Interviewer: A lone tryptophan sits in a loop at this site, in a patch rich in charged residues. The target is a methyltransferase family protein from Pseudomonadota, and the binder is an antibody Fv, numbered sequentially along each chain.

The target sequence is: MAIPAASEWVRRWAHLVPRDGVVLDVACGSGRHVRWFAQRNHSVVALDRDAQALAALAELPTVRIVHADLEPDEDSAAWPFEAHQRFAAVVVTQYLHRPLFDDLTEALAPGGVLLYETFAQGHETLGRPSNPRFLLRSGELLEVARHAALRVVAFEDGFVAGPKPAFVQRLCAVRESGGDVRDRETGSYDGPTRYDLPGQSATIPV

The starting design is: VH: QVQLQESGPGLVKPSQTLSLTCSFSGFSSNFLLINIGWIRQPSGKGLEWLAHINASDKKYYNPSLKSRLTISKDTSKNQVSLKITSVTAADTAVYFCAHLGLNTGGFDYWGQGTLVTVSS VL: DIQMTQSTSSLSASVGDRVTITCRASQSIGIFLNWYQQKPGKAVKLLIYYASSLQSGVPSRFSGSGSGTDYTLTISSLQQEDFATYFCQQFYSRPFTFGQGTKLEIK

The two are predicted to dock like this:
Amino acid sequence: MAIPAASEWVRRWAHLVPRDGVVLDVACGSGRHVRWFAQRNHSVVALDRDAQALAALAELPTVRIVHADLEPDEDSAAWPFEAHQRFAAVVVTQYLHRPLFDDLTEALAPGGVLLYETFAQGHETLGRPSNPRFLLRSGELLEVARHAALRVVAFEDGFVAGPKPAFVQRLCAVRESGGDVRDRETGSYDGPTRYDLPGQSATIPV
Amino acid sequence: QVQLQESGPGLVKPSQTLSLTCSFSGFSSNFLLINIGWIRQPSGKGLEWLAHINASDKKYYNPSLKSRLTISKDTSKNQVSLKITSVTAADTAVYFCAHLGLNTGGFDYWGQGTLVTVSS
Amino acid sequence: DIQMTQSTSSLSASVGDRVTITCRASQSIGIFLNWYQQKPGKAVKLLIYYASSLQSGVPSRFSGSGSGTDYTLTISSLQQEDFATYFCQQFYSRPFTFGQGTKLEIK
């Protein structure tokens, strides 16, 4: 079975995901990120509307499947999780349904990481998706992060020439924990959180 | 400074609709993640969560009262409203609005509360 | 619905005392529990979130502990301004529910 490789963006920023945390892969499709995180000792929740795609993932020991249609219509969202179901990472690739934005950001646990990558305006000149409803507007994921008071660690909005040309927008944002000030008072302070930026010479996990 | 203020009718007759308004200010203007909820407290009793509404107008209701509750917001006025239909004496309480903080999972800023009495 | 029980409705203590207030959930709720302080005529204040994390601006004499079904709020050295009613609240699932409250009174 040929599964597409995990996104370079996801692999680049995955080190920010809390080690013992649960990862949510939204509209996971064939599960390239589900498998990638599961192999790295994360419990993964695989969410998709395609029950057949999910069936192959249910065999993985640390994966829980959620079969749900998030889009009852163009203007609303049906989020399938309880209030306590918060994730160390929310991963969204090649999927855009704007009514879900608040559900996605609210699903982050403290310290949780939003990894979002999908097609942006301009992509309609190359092929599908071409409908503006499925294309991010300039800076749109920055507005999502700002609206949710997330710390933006990294953002890209541009054109990738190969291997398959695309206009893409990419976000890595964190729900910061508020504990730094209180930890200084208790004497258990480890300093401000360091969000390490991989250098050009840094090895990106395969 | 974050501030929330409830306003309401004070006295409502049984079977009427109770309407409450929460006015809020002092949240960061560039990071408008406004989740406002309503909690009530009958005299000498505990707190009961009624509803909350998030920035995208998604609404959550206490199932025990869901058929009687309507929450809405007007972001241009920085207001959130709650309506409770067909009130009875059991709806007599102090009504609070409060901000639901995403990082805390809790109601991190509260108004002072407004007393509503349902009386024949 | 998840029922939250504070078995002690009223507790008497003196300034300087160490005070412990307890809360029990009807099912496991992990760390998804908050503590609040209520004084007459004043806005309710969040003290502790996620069972043990101290809210900004709350004095360090307040602490929370517990996981699963049993939780405690501790005030290490009681101050005059700490006489109030204290509520626990779960946010594990909706409807969000509160304990009945524990009133802390001057001895």
């Amino acid at each position: 079975m040929a599964i597409p490789a995990a996104s370079e963006w996801v692999r680049r920023w995955a080190h920010l995901v809390p080690r013992d945390g649960v990862v949510l892969d939204v509209a996971c499709g064939s599960g390239r990120h589900v498998r990638w995180f599961a192999q790295r000792n994360h419990s993964v929740v695989a969410l998709d509307r395609d029950a057949q795609a999910l069936a192959a993932l249910a065999e993985l020991p640390t994966v829980r499947i959620v079969h749900a249609d998030l889009e009852p219509d163009e203007d609303s969202a049906a989020w399938p999780f309880e209030a306590h179901q918060r994730f160390a990472a929310v991963v969204v690739t090649q999927y855009l349904h704007r009514p879900l934005f608040d559900d996605l950001t609210e699903a982050l646990a403290p310290g949780g990481v939003l990894l979002y990558e999908t097609f942006a305006q301009g992509h309609e000149t190359l092929g599908r998706p071409s409908n503006p409803r499925f294309l991010l507007r300039s800076g749109e994921l920055l507005e999502v992060a700002r609206h949710a008071a997330l710390r933006v660690v990294a953002f890209e909005d541009g054109f990738v020439a190969g291997p398959k040309p695309a206009f893409v927008q990419r976000l890595c944002a964190v729900r910061e924990s508020g504990g730094d000030v209180r930890d200084r008072e208790t004497g258990s302070y480890d300093g401000p959180t360091r969000y390490d930026l991989p250098g050009q010479s840094a090895t990106i996990p395969v | 400074q974050v501030q929330l203020q409830e306003s309401g009718p004070g006295l409502v007759k049984p079977s009427q609709t109770l309407s409450l308004t929460c006015s809020f200010s002092g949240f960061s203007s560039n990071f408008l993640l406004i989740n406002i909820g309503w909690i009530r407290q009958p005299s000498g009793k505990g707190l009961e969560w009624l509803a909350h509404i998030n920035a995208s107008d998604k609404k959550y209701y206490n199932p025990s009262l869901k058929s009687r509750l309507t929450i809405s917001k007007d972001t241009s006025k920085n207001q959130v409203s709650l309506k409770i239909t067909s009130v009875t004496a059991a709806d007599t309480a102090v009504y609070f609005c409060a901000h639901l903080g995403l990082n805390t999972g809790g109601f991190d800023y509260w108004g002072q509360g407004t007393l509503v009495t349902v009386s024949s | 619905d998840i029922q939250m029980t504070q078995s002690t409705s009223s507790l008497s203590a003196s300034v300087g005392d160490r005070v412990t207030i307890t809360c029990r959930a009807s099912q496991s709720i992990g760390i998804f529990l908050n503590w609040y302080q209520q004084k007459p005529g004043k806005a309710v204040k969040l003290l502790i979130y996620y069972a043990s994390s101290l809210q900004s601006g709350v004095p360090s004499r307040f602490s929370g502990s517990g996981s699963g079904t049993d939780y405690t709020l501790t005030i290490s050295s009681l101050q005059q301004e700490d006489f109030a009613t204290y509520f626990c609240q779960q946010f594990y699932s909706r409807p969000f529910t509160f304990g009945q409250g524990t009133k802390l009174e001057i001895k």

What kind of evidence do we have?

Designer: Every structure is computed, and every binding outcome is inferred from those models, with nothing measured. The starting design has no reliable pose, so I cannot say what its residues touch.

Interviewer: Take VH L102W + VL Q55T, in CDR-H3 and CDR-L2. How does that change binding?

Designer: It is predicted to erode binding relative to the start. The pose remains uncertain, so contacts offer no explanation.

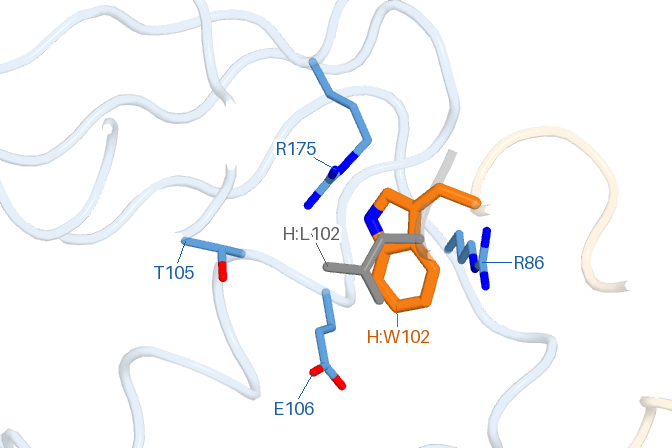
VH L102W near target R86, T105, E106 and R175, with the old side chain gray, the new one orange and target residues blue. Each close-up shows one of several predicted models, with close polar atoms joined by dashes; the discussion ignores those that don't recur across predictions.

Interviewer: VL Y49N + Y92K replaces tyrosines in the framework and CDR-L3. Is this predicted to be the better binder?

Designer: No, worse than the start. Losing aromatic surface may matter, but without a dependable pose that is a guess.

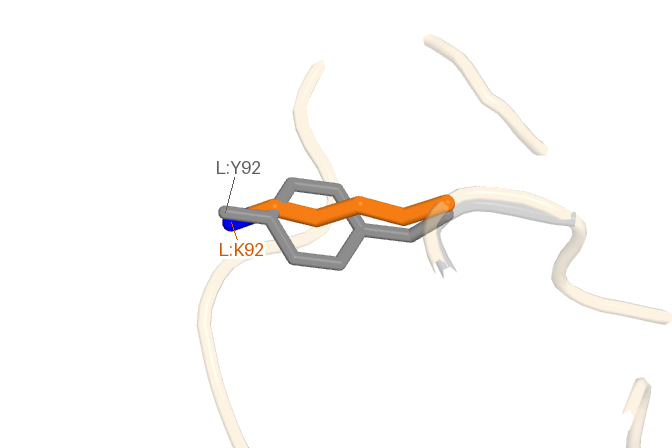
VL Y92K, with the old binder laid onto the new pose and no target residue close enough to draw.

Interviewer: How would you categorise VH A55L + VH S56K + VL S93Y, which enlarges side chains in CDR-H2 and CDR-L3?

Designer: Affinity-reducing, by prediction. The placement is still too doubtful to suggest why, and we keep the start.

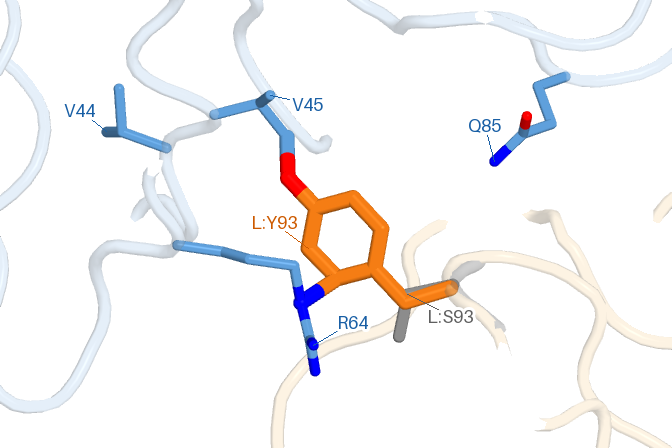
VL S93Y near target V44, V45, R64 and Q85, with the old binder laid onto the new pose.

Interviewer: What does VH F31W + S56K, in CDR-H1 and CDR-H2, do to binding?

Designer: It weakens predicted binding, again with no trustworthy contacts. Both designs containing VH S56K trail the start, but neither isolates it.

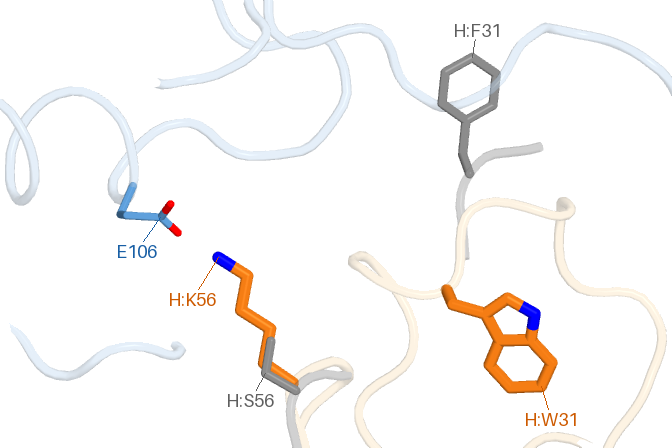
VH S56K and F31W with target E106, the old binder laid onto the new pose.

Interviewer: VH G105D puts an aspartate in place of a CDR-H3 glycine. Is it expected to bind better?

Designer: Yes, far better, and it becomes the best design so far. The model now gives a confident pose, with VH D105 forming a salt bridge to R86 in a target loop. Glycine has nothing to offer that positive side chain, so the new carboxylate plausibly anchors the antibody. This substitution comes alone and earns the credit.

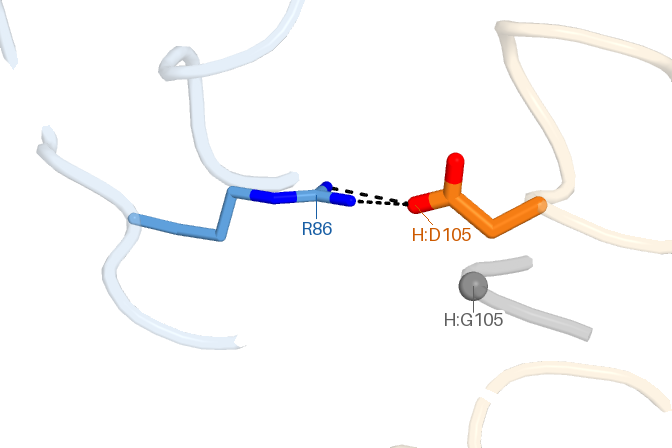
VH G105D beside target R86.

Interviewer: Building on that, categorise VH Y60I + D105S. The CDR-H2 tyrosine only grazes target E106, and the aspartate pairs with target R86.

Designer: Strongly affinity-reducing in the prediction, and the pose becomes unreliable. Serine is polar but uncharged, so losing the salt bridge is the likely cause, though VH Y60I may contribute.

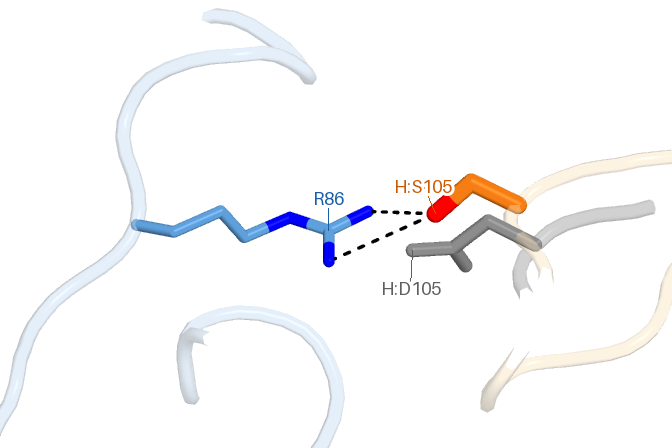
VH D105S beside target R86.

Interviewer: Consider VH L102W + VL Y49V. The leucine rests against target A148 and has a backbone hydrogen bond to target R175, while the tyrosine hydrogen-bonds to the backbone of target G178. What happens to binding?

Designer: Predicted binding falls sharply against the best design so far, and no clear pose remains. Tryptophan may be too bulky here, and valine lacks the tyrosine's hydroxyl. VH L102W has now appeared in two losing designs, though never alone.

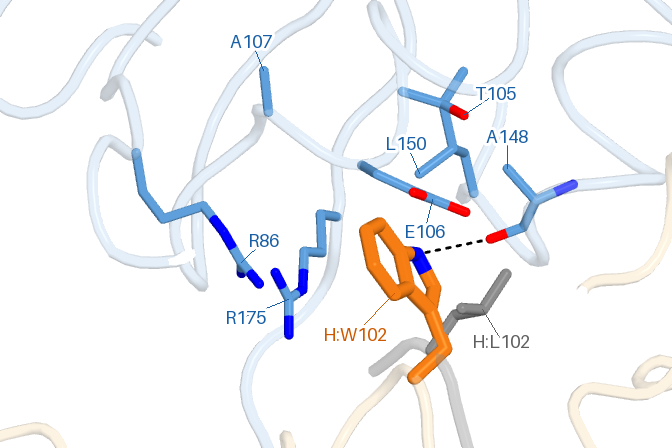
VH L102W among target residues including R86, E106, A148 and R175.

Interviewer: VH Y60N + VH D105W + VL Y92S changes the residues that brush target E106 and pair with target R86. It also replaces a tyrosine that holds target H84 through packing and both backbone and side-chain hydrogen bonds. Is this a better binder?

Designer: No, it is predicted to be far worse, with no settled placement. Tryptophan, like serine, cannot supply the charge at VH 105, and a small residue at VL 92 would cover little of the histidine. Either loss could matter.

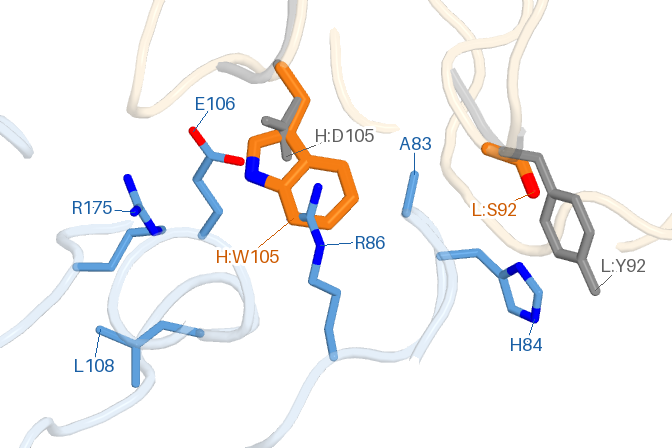
VL Y92S and VH D105W near target H84, R86 and R175, with the variant laid onto the earlier design's pose.

Interviewer: Where does VH N30S + VH I34A + VL F32N fall? The two CDR-H1 residues make no consistent target contact, while the CDR-L1 phenylalanine lies against target H84 and R86.

Designer: It is computed to be strongly affinity-reducing, and the pose is uncertain. An aromatic ring suits the flat faces of histidine and arginine, which asparagine probably covers poorly. VH I34A might also disturb the loop's support.

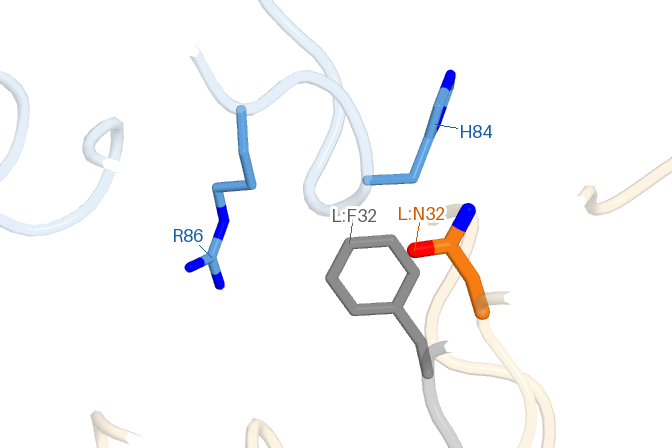
VL F32N beside target H84 and R86.

Interviewer: In VH S56K + VL Y50E + VL Y92W, the old serine hydrogen-bonds to target D102, and the tyrosines contact target P110 and H84, respectively. How does binding respond?

Designer: It erodes severely in the model, leaving no credible pose. Lysine might not fit where serine does, despite the nearby acid. Glutamate removes a ring from against the proline, and tryptophan may not reproduce tyrosine's fit. These effects cannot be separated. The best design so far still carries only VH G105D.

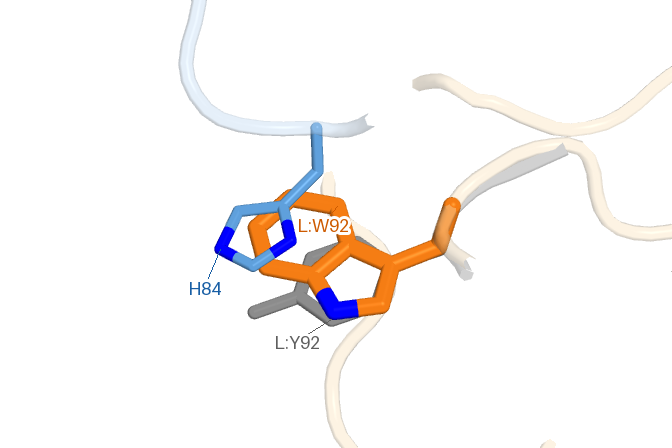
VL Y92W beside target H84, with the variant laid onto the earlier design's pose.

Interviewer: VH L33A + N54H replaces a CDR-H1 leucine lying against target R146 and H147, and a CDR-H2 asparagine hydrogen-bonded to target D102. Is it predicted to be better?

Designer: Yes, predicted better, and both substitutions carry forward. VH A33 still touches target H147, while VH H54 keeps the hydrogen bond to target D102 and adds packing. Elsewhere, target R175 gains a salt bridge from VH D105 and a backbone hydrogen bond from VH N103, and VL Y50 hydrogen-bonds to target R86. Perhaps the smaller alanine lets the antibody settle closer, but neither substitution is isolated.

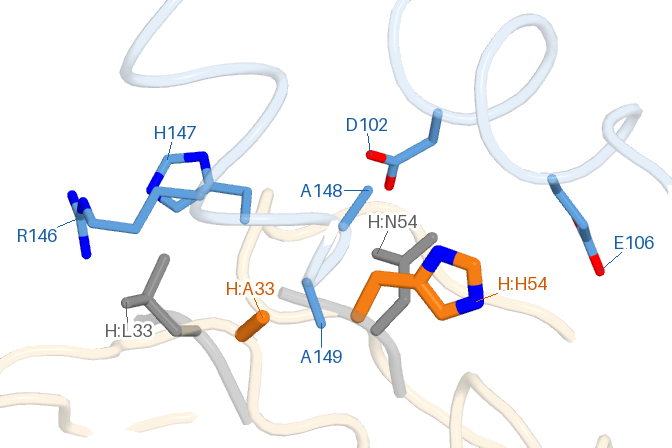
VH L33A and N54H with target residues including D102, E106, R146 and H147.

Interviewer: Categorise VH N30S + L32P in CDR-H1. The asparagine now just reaches target R146, and the leucine leans on target H147, both in a helix.

Designer: Affinity-enhancing, by prediction, making this the best design so far. VH S30 has no persistent contact here, and VH P32 sits against target A149, just past the helix. Proline restricts the backbone and may hold the loop in a useful shape, though the pair shares the credit.

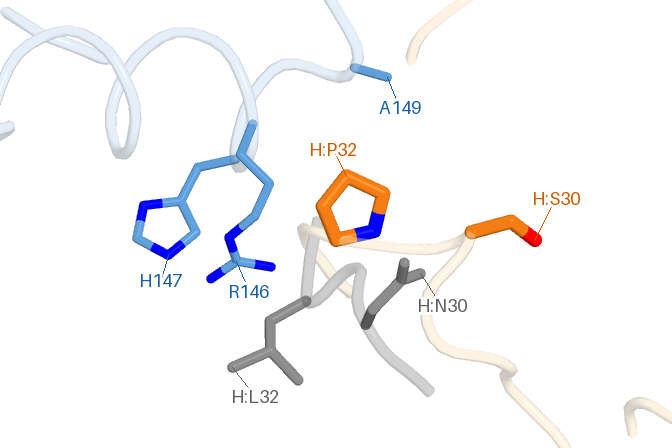
VH L32P and N30S near target R146, H147 and A149.

Interviewer: VH F31T + N35R + H54N changes two CDR-H1 residues without stable target contacts and the histidine bonded to target D102. What is the effect on binding?

Designer: It boosts predicted binding, and all three are kept. VH R35 lies against target E106 and forms a salt bridge with it, and the restored VH N54 hydrogen-bonds to that same glutamate. VH T31 makes a backbone hydrogen bond to target R146, while VH S56 gains packing and a backbone hydrogen bond with target D102. Matching this acidic helix with a positive charge is a plausible reason. Histidine at VH 54 appears dispensable in this setting.

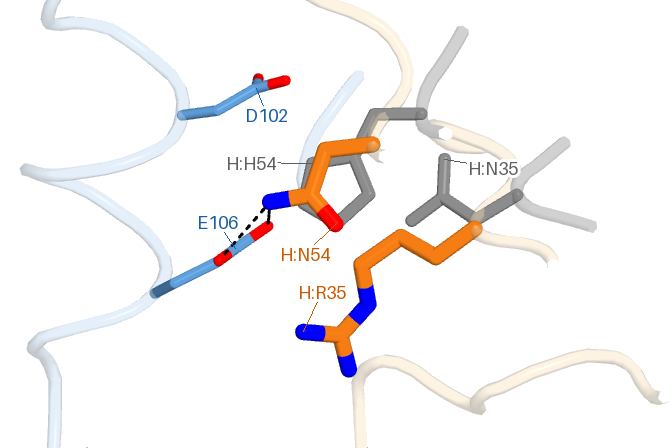
VH H54N and N35R beside target D102 and E106.

Interviewer: In VH K58I + VL Q55Y, the old CDR-H2 lysine forms a salt bridge with target D103, and the glutamine has no regular target contact. Is this the better binder?

Designer: No, it is predicted to be worse, so neither is kept. VH I58 only skims target D103, and VL Y55 finds no steady partner. Losing the charge pair is the likeliest explanation.

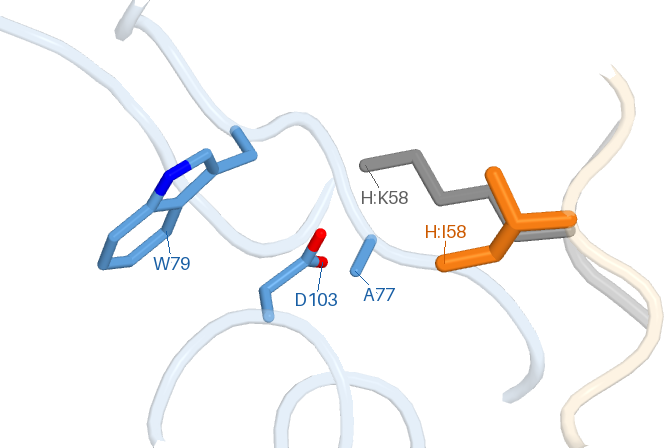
VH K58I near target A77, W79 and D103.

Interviewer: Which design is best overall?

Designer: The one carrying VH N30S + F31T + L32P + L33A + N35R + G105D, with VL unchanged. It is predicted to bind far better than the start, with a confidently modelled interface.

Its sequence is: VH: QVQLQESGPGLVKPSQTLSLTCSFSGFSSSTPAIRIGWIRQPSGKGLEWLAHINASDKKYYNPSLKSRLTISKDTSKNQVSLKITSVTAADTAVYFCAHLGLNTDGFDYWGQGTLVTVSS VL: DIQMTQSTSSLSASVGDRVTITCRASQSIGIFLNWYQQKPGKAVKLLIYYASSLQSGVPSRFSGSGSGTDYTLTISSLQQEDFATYFCQQFYSRPFTFGQGTKLEIK

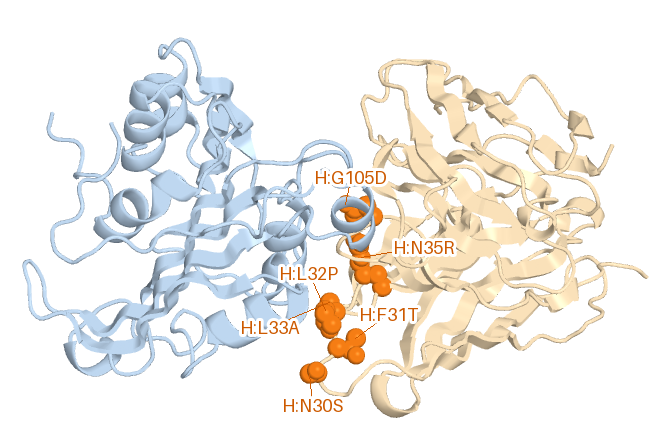
The whole final complex, with the target pale blue, the binder pale orange and side chains that differ from the start as orange spheres.

Interviewer: What does this target want from a binder?

Designer: The predictions favor matched charges. The clearest case is aspartate at VH 105, facing target R86 and R175. Along the acidic helix, they favor arginine at VH 35 for target E106 and lysine at VH 58 for target D103, with small polar VH N54 and S56 supplying hydrogen bonds.

They also favor a compact CDR-H1. In the final model, VH S30, T31 and A33 make backbone hydrogen bonds to target R146 or H147, and VH P32 meets target A149. The remaining packing includes VH L102 on target A148 and the aromatic VL F32, Y50 and Y92 around target H84, R86 and P110.

Most of this evidence comes from combined substitutions, so individual preferences are tentative. With that caution, the predictions argue against a neutral residue at VH 105 or 58, tryptophan at VH 102, lysine at VH 56, and replacing the VL aromatics that face the target.